The starting design is a 68-residue helical minibinder against a Rieske (2Fe-2S) protein from Actinomycetes. Its third helix lies across the target's strands, while the first two reach neighboring loops. Every structure and binding effect here is computed, and none is measured.

Target sequence: MTTGTPTVQATKRVHVGSEAEFEEGSRKIVEVDGKRVGVFKYRGKYRAYLNVCLHQGGPVCEGKYFPRTTAEVNDGGELIKEGSDFDSAHLVCPWHGWEYDLATGEHVADSSYALKKYTVTIEDGDVYVQQ

Starting binder: SLTKRFFRRKYEEVAEIVQTLGPRARRRALKAYLKELVDNEGLYFGNPEAFAGYRKNRAVIMALLRAQ

Structure prediction before any mutation:
């Protein structure tokens, strides 16, 4: 018999609210094991991230949404067209403006920086979050 | 505005990198440029026009890096 992994204590999931009352594009900040966690509903999907910016620890989940900025360039490196992709939301930390893709938690310019993810589950029409 | 002039010059610098350097040197220069730009993000954040200019300049560099 292989040695078993020690049983992890039952996960401490936190009730966030009913799915019916969670508006598209909204967020809720909840506490999970003493840490502030932002739970987001965007494009019908739930995502949760630790409220700590990877820059200097700012409250990233309390930041404003910005659409993704787009650019088209020619072969000579000159800007042809700039715009915004309003189907993509970025979360901008209110301290120094570090910008993250809301869907992935990754910094827009360097994906090696990713917000710590939390797990969101839906059970009987209610939203829960856990590490 | 000084902000518009600043970012217009930045776009010209990026175009010059593309037009004068070979593929490997170009990619290195664009990556270095992007890193410096992002490292200074906090300097732009307090001014909406500057932050918008920064985000556009960043998008241009990233588009070039995707295209190789």
């Amino acid at each position: 018999m292989t040695t078993g992994t020690p049983t992890v204590q039952a996960t401490k999931r936190v009730h966030v609210g009913s799915e019916a009352e969670f508006e598209e594009g909204s967020r809720k900040i909840v506490e999970v094991d003493g840490k502030r966690v932002g739970v987001f509903k965007y494009r019908g999907k739930y995502r949760a991230y630790l409220n700590v910016c990877l820059h200097q620890g700012g409250p990233v989940c309390e930041g404003k949404y910005f659409p993704r900025t787009t650019a088209e360039v020619n072969d000579g490196g000159e800007l042809i067209k700039e715009g915004s992709d309003f189907d993509s939301a970025h979360l901008v930390c209110p301290w120094h403006g570090w910008e993250y893709d809301l869907a992935t938690g990754e910094h827009v310019a360097d994906s090696s920086y990713a917000l710590k993810k939390y797990t969101v589950t839906i059970e009987d029409g209610d939203v829960y979050v856990q590490q | 505005s000084l902000t518009k002039r600043f970012f217009r010059r930045k776009y010209e610098e990026v175009a010059e990198i593309v037009q004068t350097l070979g593929p490997r040197a170009r990619r290195r220069a664009l990556k270095a440029y992007l890193k410096e730009l992002v490292d200074n993000e906090g300097l732009y954040f307090g001014n909406p026009e500057a932050f918008a200019g920064y985000r556009k300049n960043r998008a241009v560099i990233m588009a070039l890096l995707r295209a190789q």

Binder helix 1 meets the target's Gly76–Gly77 loop, helix 2 sits by target Pro94 through Trp98, and helix 3 forms salt bridges with target Glu82 and Glu99. Each step makes replacements in the parent, meaning the best binder so far.

The first step pairs Tyr11Arg in helix 1 with Ala63Trp in helix 3. Tyr11 only grazes target Leu79, as Ala63 does target Ala71 and Val73. Predicted affinity improves, and both are kept. Arg11 now rests against Leu79 and Trp63 against Val73. Firmer packing probably helps, though neither replacement can be credited separately.

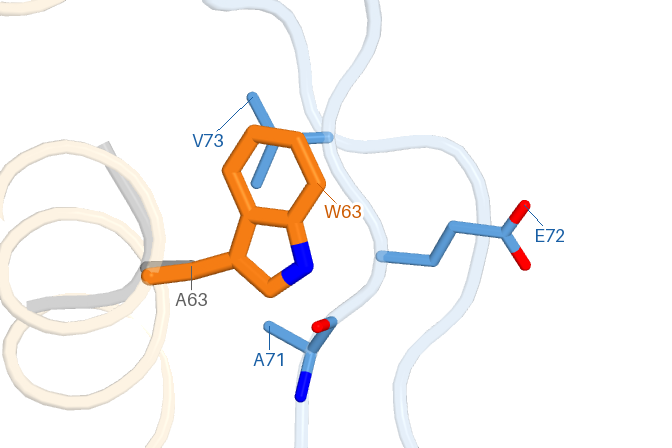
Ala63Trp beside target Ala71, Glu72 and Val73, with the old side chain gray, the new one orange and target residues blue. Each close-up shows one of several predicted models, with close polar atoms joined by dashes; the text goes by what most predictions agree on, which may be fewer bonds.

Next, Lys56Leu replaces a helix 3 lysine that touches target Leu79 and forms a salt bridge with Glu82. So edited, the binder is expected to bind more strongly, and it becomes the parent. Leucine keeps both neighbors and adds target Thr69, suggesting that nonpolar packing is worth more here than the charge pair.

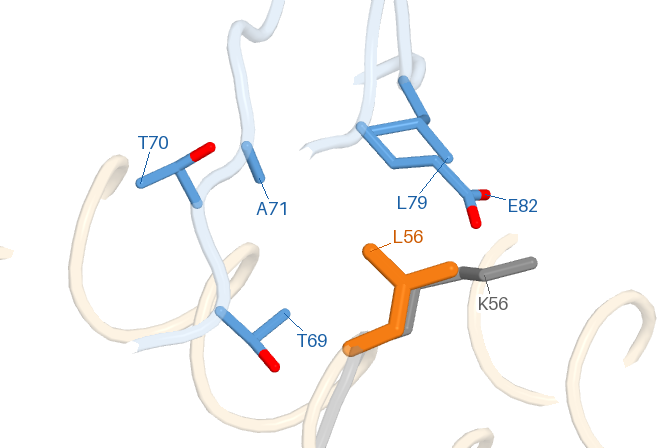
Lys56Leu with target Thr69, Leu79 and Glu82.

Ala15Ser adds a hydroxyl where helix 1 sits against target Gly77. The computed call is a large loss, and the variant has no reliable placement on the target. A close fit against glycine may leave neither room nor a hydrogen-bond partner for the hydroxyl.

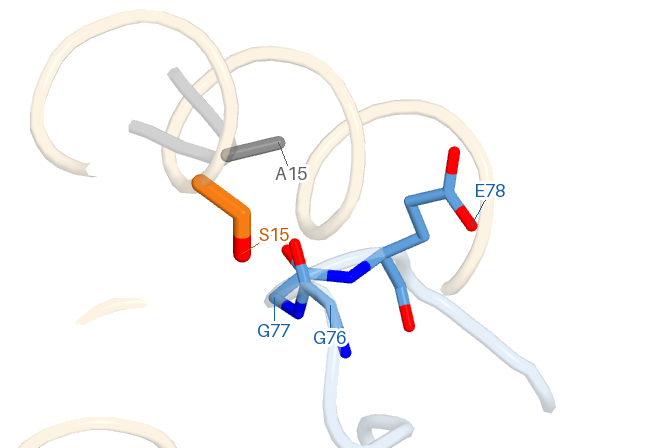
Ala15Ser laid onto the parent's pose, near target Gly76, Gly77 and Glu78.

Ala15Leu changes that same Gly77 contact, together with Arg55Leu in helix 3. Arg55 touches target Phe66, hydrogen-bonds to Thr69 and the Pro67 backbone, and pairs with Glu99. Introducing both is predicted to lower binding sharply, and no dependable pose emerges. Crowding at position 15, loss of the arginine's polar network, or both could be responsible.

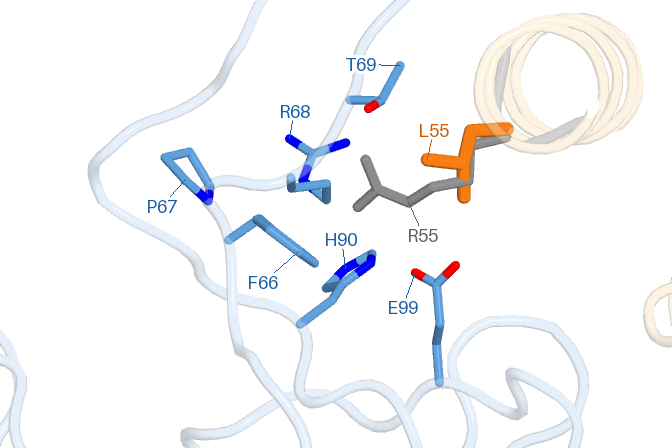
Arg55Leu among target Phe66, Pro67, Thr69 and Glu99.

Glu41Ala shortens a helix 2 residue that lies against target Trp98 and hydrogen-bonds to its backbone. Judged against the parent, modelled binding improves, so the alanine is carried forward. It only brushes target His96 and Trp98, but binder Gly42 gains a backbone-to-backbone hydrogen bond with His96, while binder Leu34 and Phe51 reach target Ala109 and Glu99, respectively. Removing a long, charged side chain seems to let the helix settle.

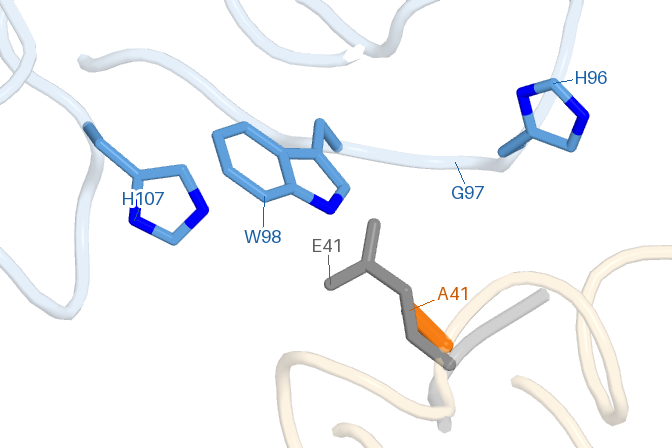
Glu41Ala beside target His96, Gly97 and Trp98.

In helix 1, Gln19Leu replaces an amide that touches target Gly76 and hydrogen-bonds to its backbone. Predicted affinity is essentially unaltered, and the parent stays. Leucine still contacts Gly76, so the hydrogen bond appears dispensable.

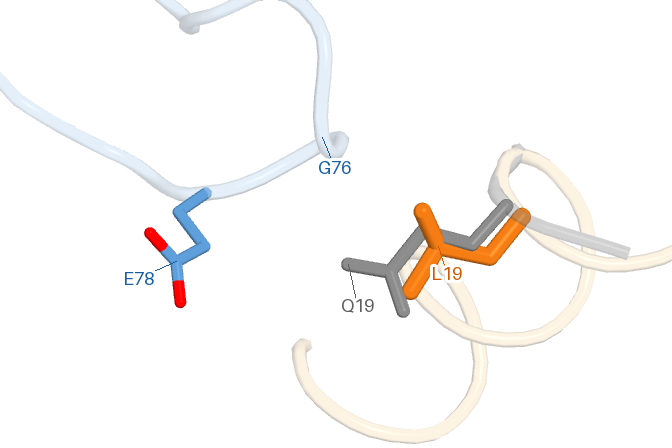
Gln19Leu near target Gly76 and Glu78.

Ala41Lys lengthens the alanine that skims target His96 and Trp98. With this replacement, the binder is expected to bind less strongly. Lysine lies against target Gly97 and Trp98, but binder Gly42 loses its hydrogen bond and Leu34 its Ala109 contact. Since both glutamate and lysine trail alanine, length may matter more than the sign of the charge.

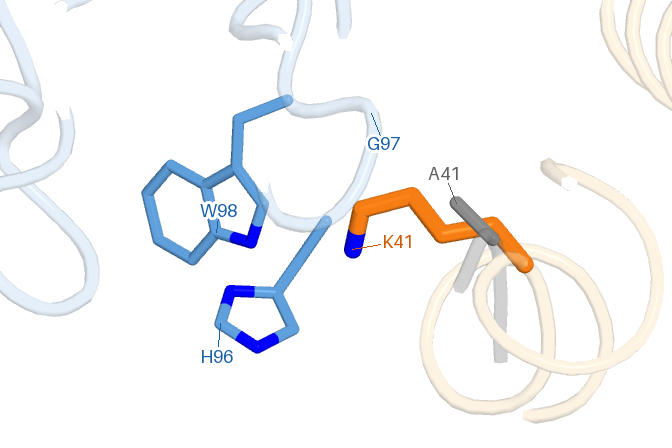
Ala41Lys with target His96, Gly97 and Trp98.

Ala41Thr puts a short, branched residue at the same lightly touching position. The computed call is no real change, and alanine remains. Threonine contacts target Gly97 and Trp98 and is presumably compact enough to fit. The Gly42 hydrogen bond disappears here too, so that bond alone is unlikely to explain alanine's advantage over the longer residues.

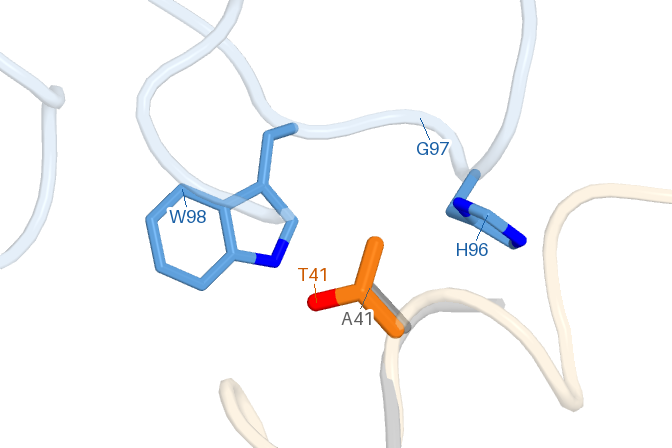
Ala41Thr with target His96, Gly97 and Trp98.

The next step combines Gln19Ser, at the Gly76 contact, with Phe45Ser in helix 2, where the ring covers target Val92 and Pro94 through Gly97. Introducing the pair is predicted to weaken binding greatly. Ser19 holds no stable contact, Ser45 hardly reaches the target, and binder Phe51 and Arg55 both lose target Phe66. The missing ring is the likelier cause, though this step does not isolate it.

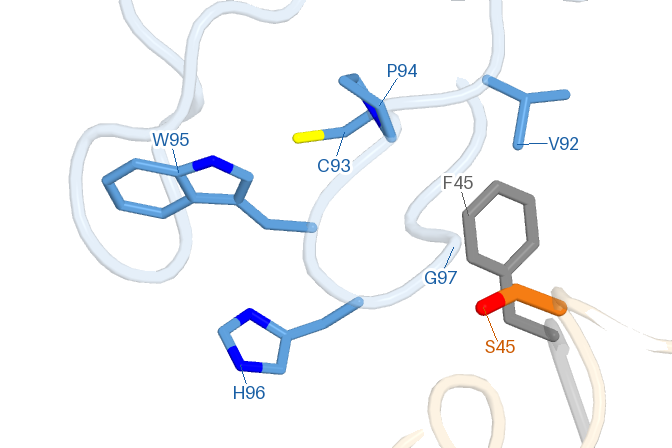
Phe45Ser beside the target stretch from Val92 to Gly97.

Phe51Tyr adds a hydroxyl to a helix 3 ring that touches target Phe66, Val92, Gly97 and Glu99. Against the parent, modelled binding is about the same, so phenylalanine stays. Tyrosine hydrogen-bonds to Glu99 and the Gly97 backbone but gives up Val92, plausibly an even trade.

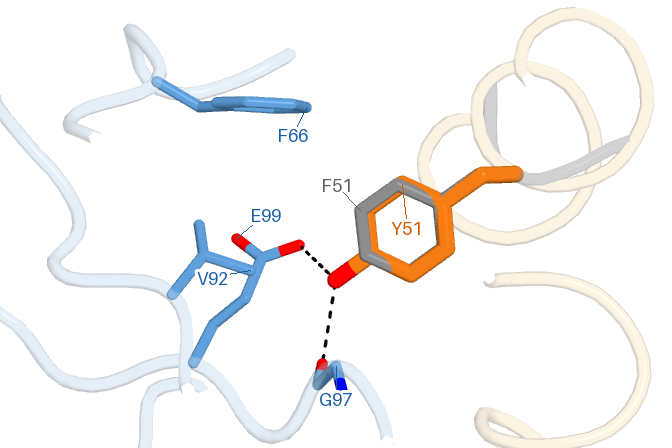
Phe51Tyr among target Phe66, Val92, Gly97 and Glu99.

Ala59Asp places a charge where helix 3 rests on target Thr69. Predicted affinity hardly moves, and the replacement is not kept. Aspartate hydrogen-bonds to Thr69, while binder Arg55 loses its own bond to that threonine and Leu56 its contact with it. These changes may cancel.

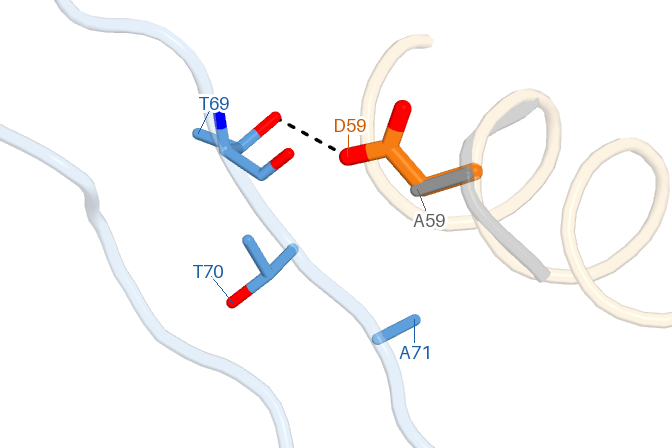
Ala59Asp beside target Thr69, Thr70 and Ala71.

Gln19Asn shortens the side chain bonded to the backbone of target Gly76. The edited binder is expected to bind about as strongly, leaving the parent in place. Asparagine preserves both bond and packing, which probably explains the tie, although binder Val18 slips off Gly76.

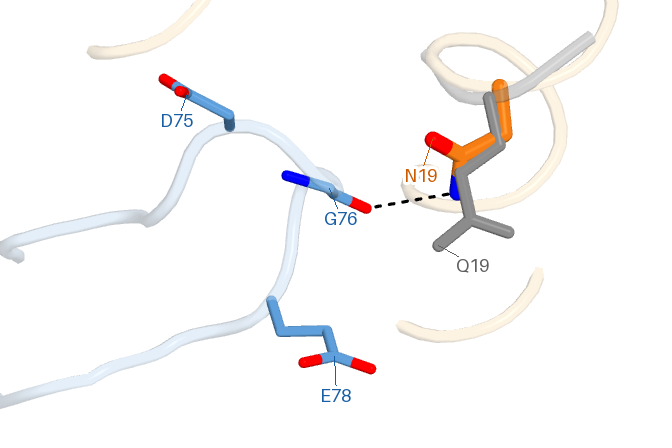
Gln19Asn near target Asp75, Gly76 and Glu78.

Ala59Gln and Met62Leu come together in helix 3, where Ala59 touches target Thr69 and Met62 touches target Val108 and Ala109. The computed call is little change, and neither is retained. Glutamine extends to target Thr70 and Ala71, while leucine keeps only Ala109. A gain at one site could be masking a loss at the other.

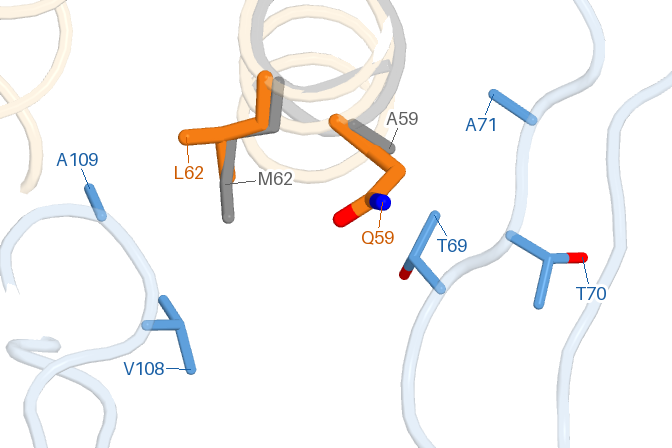
Ala59Gln and Met62Leu with target Thr69 through Ala71, Val108 and Ala109.

Arg55Thr and Leu56Gly alter adjacent helix 3 residues. In this parent, Arg55 engages target Phe66, Pro67, Thr69, His90 and Glu99, and Leu56 lies against target Thr69, Leu79 and Glu82. Introducing both is predicted to lower binding drastically, and the binder cannot be placed with confidence. The shorter residues probably forfeit much of that contact, and glycine may also destabilize the helix.

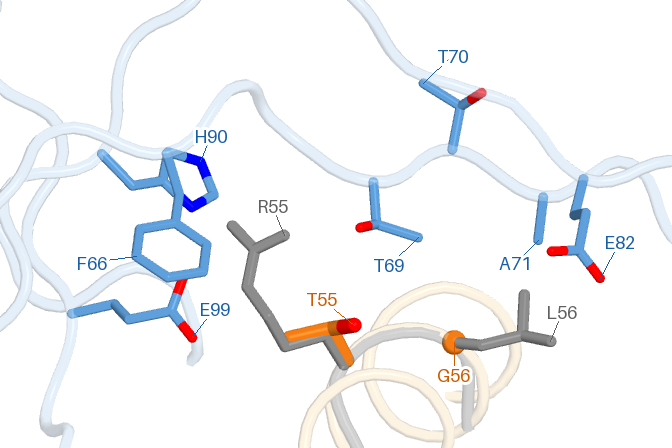
Arg55Thr and Leu56Gly laid onto the parent's pose, near target Phe66, Thr69, Glu82, His90 and Glu99.

Val18His enlarges a helix 1 residue resting on target Gly76 and Gly77. Relative to the parent, modelled binding holds level, and valine stays. Histidine keeps both contacts and hydrogen-bonds to the backbone of target Asp75. The contacts do not explain why this brings no benefit.

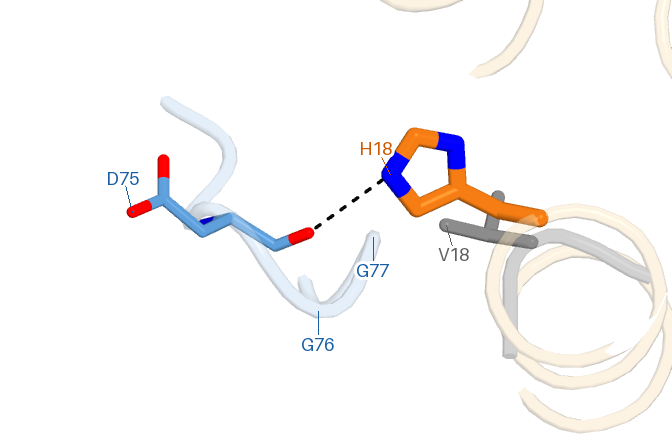
Val18His beside target Asp75, Gly76 and Gly77.

Phe45Lys replaces the ring spanning target Val92 and Pro94 through Gly97. Predicted affinity falls. Lysine follows the loop and hydrogen-bonds to the Pro94 backbone, but it misses Val92, and binder Phe51 and Arg55 again lose target Phe66. A flexible, charged chain seems a poor substitute for a broad nonpolar ring on this patch.

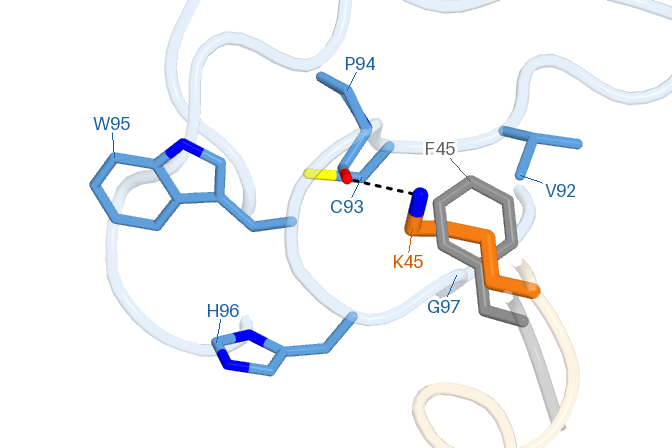
Phe45Lys along target Val92 through Gly97.

Phe51Arg is paired with Val60Ile, both in helix 3. Phe51 contacts target Phe66, Val92, Gly97 and Glu99, and Val60 contacts target Val73. With both replacements, the binder is expected to bind less strongly. Arg51 forms a salt bridge with Glu99 and a hydrogen bond to the Gly97 backbone but leaves Phe66 and Val92, while Ile60 adds target Leu79. Lost aromatic packing is a plausible cause, though the two effects cannot be separated.

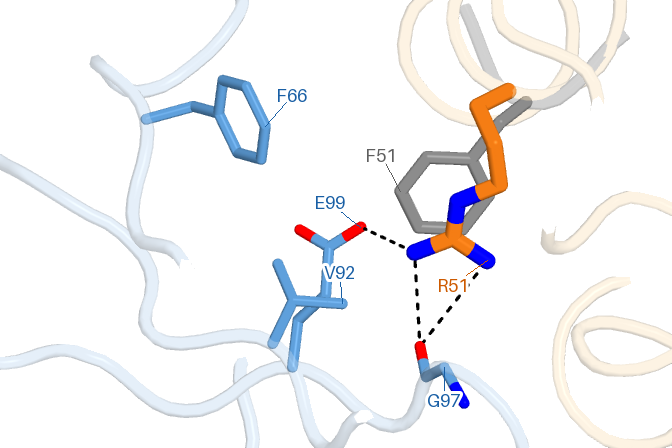
Phe51Arg among target Phe66, Val92, Gly97 and Glu99.

Arg55Met replaces the arginine that touches target Phe66, pairs with Glu99 and hydrogen-bonds to Thr69, His90 and the Pro67 backbone. The computed call is a loss. Methionine retains only packing against Glu99, suggesting that this site needs arginine's charged, hydrogen-bonding tip as well as its reach.

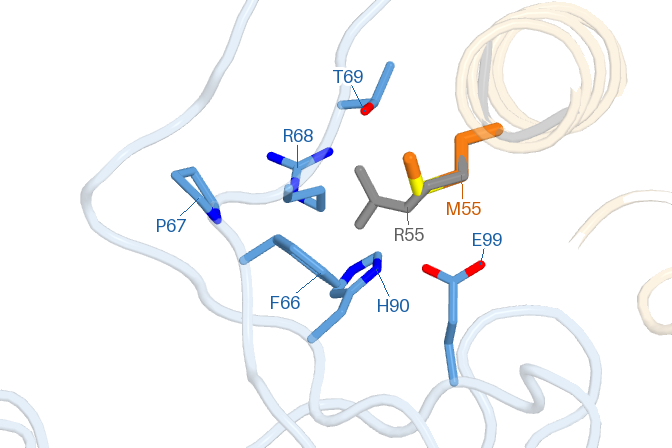
Arg55Met with target Phe66, Pro67, Thr69, His90 and Glu99.

The best design overall carries Tyr11Arg, Glu41Ala, Lys56Leu and Ala63Trp. It is predicted to bind far better than the start, with a confidently modelled interface.

Final binder: SLTKRFFRRKREEVAEIVQTLGPRARRRALKAYLKELVDNAGLYFGNPEAFAGYRLNRAVIMWLLRAQ

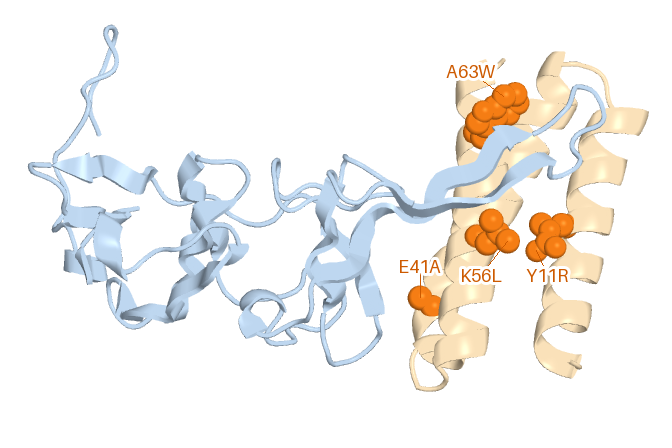
The whole final complex, with the target pale blue, the binder pale orange and side chains that differ from the start as orange spheres.

For this target, the predictions favor a binder anchored by Arg55 in the polar site around target Glu99, with aromatic rings nearby: phenylalanine at 45 over target Val92 and the adjoining loop, and phenylalanine or tyrosine at 51 against target Phe66. They prefer leucine to lysine at 56, a compact residue such as alanine or threonine at 41, and alanine at 15 against target Gly77. Arg11 and Trp63 are favored as a pair.

Binder positions 18, 19 and 59 tolerate the replacements tried, but extra hydrogen bonds there bring no predicted gain. The changes to avoid are enlarging Ala15, putting a long charged chain at 41, trading the aromatic rings for charged or small polar side chains, and dismantling the network around Arg55.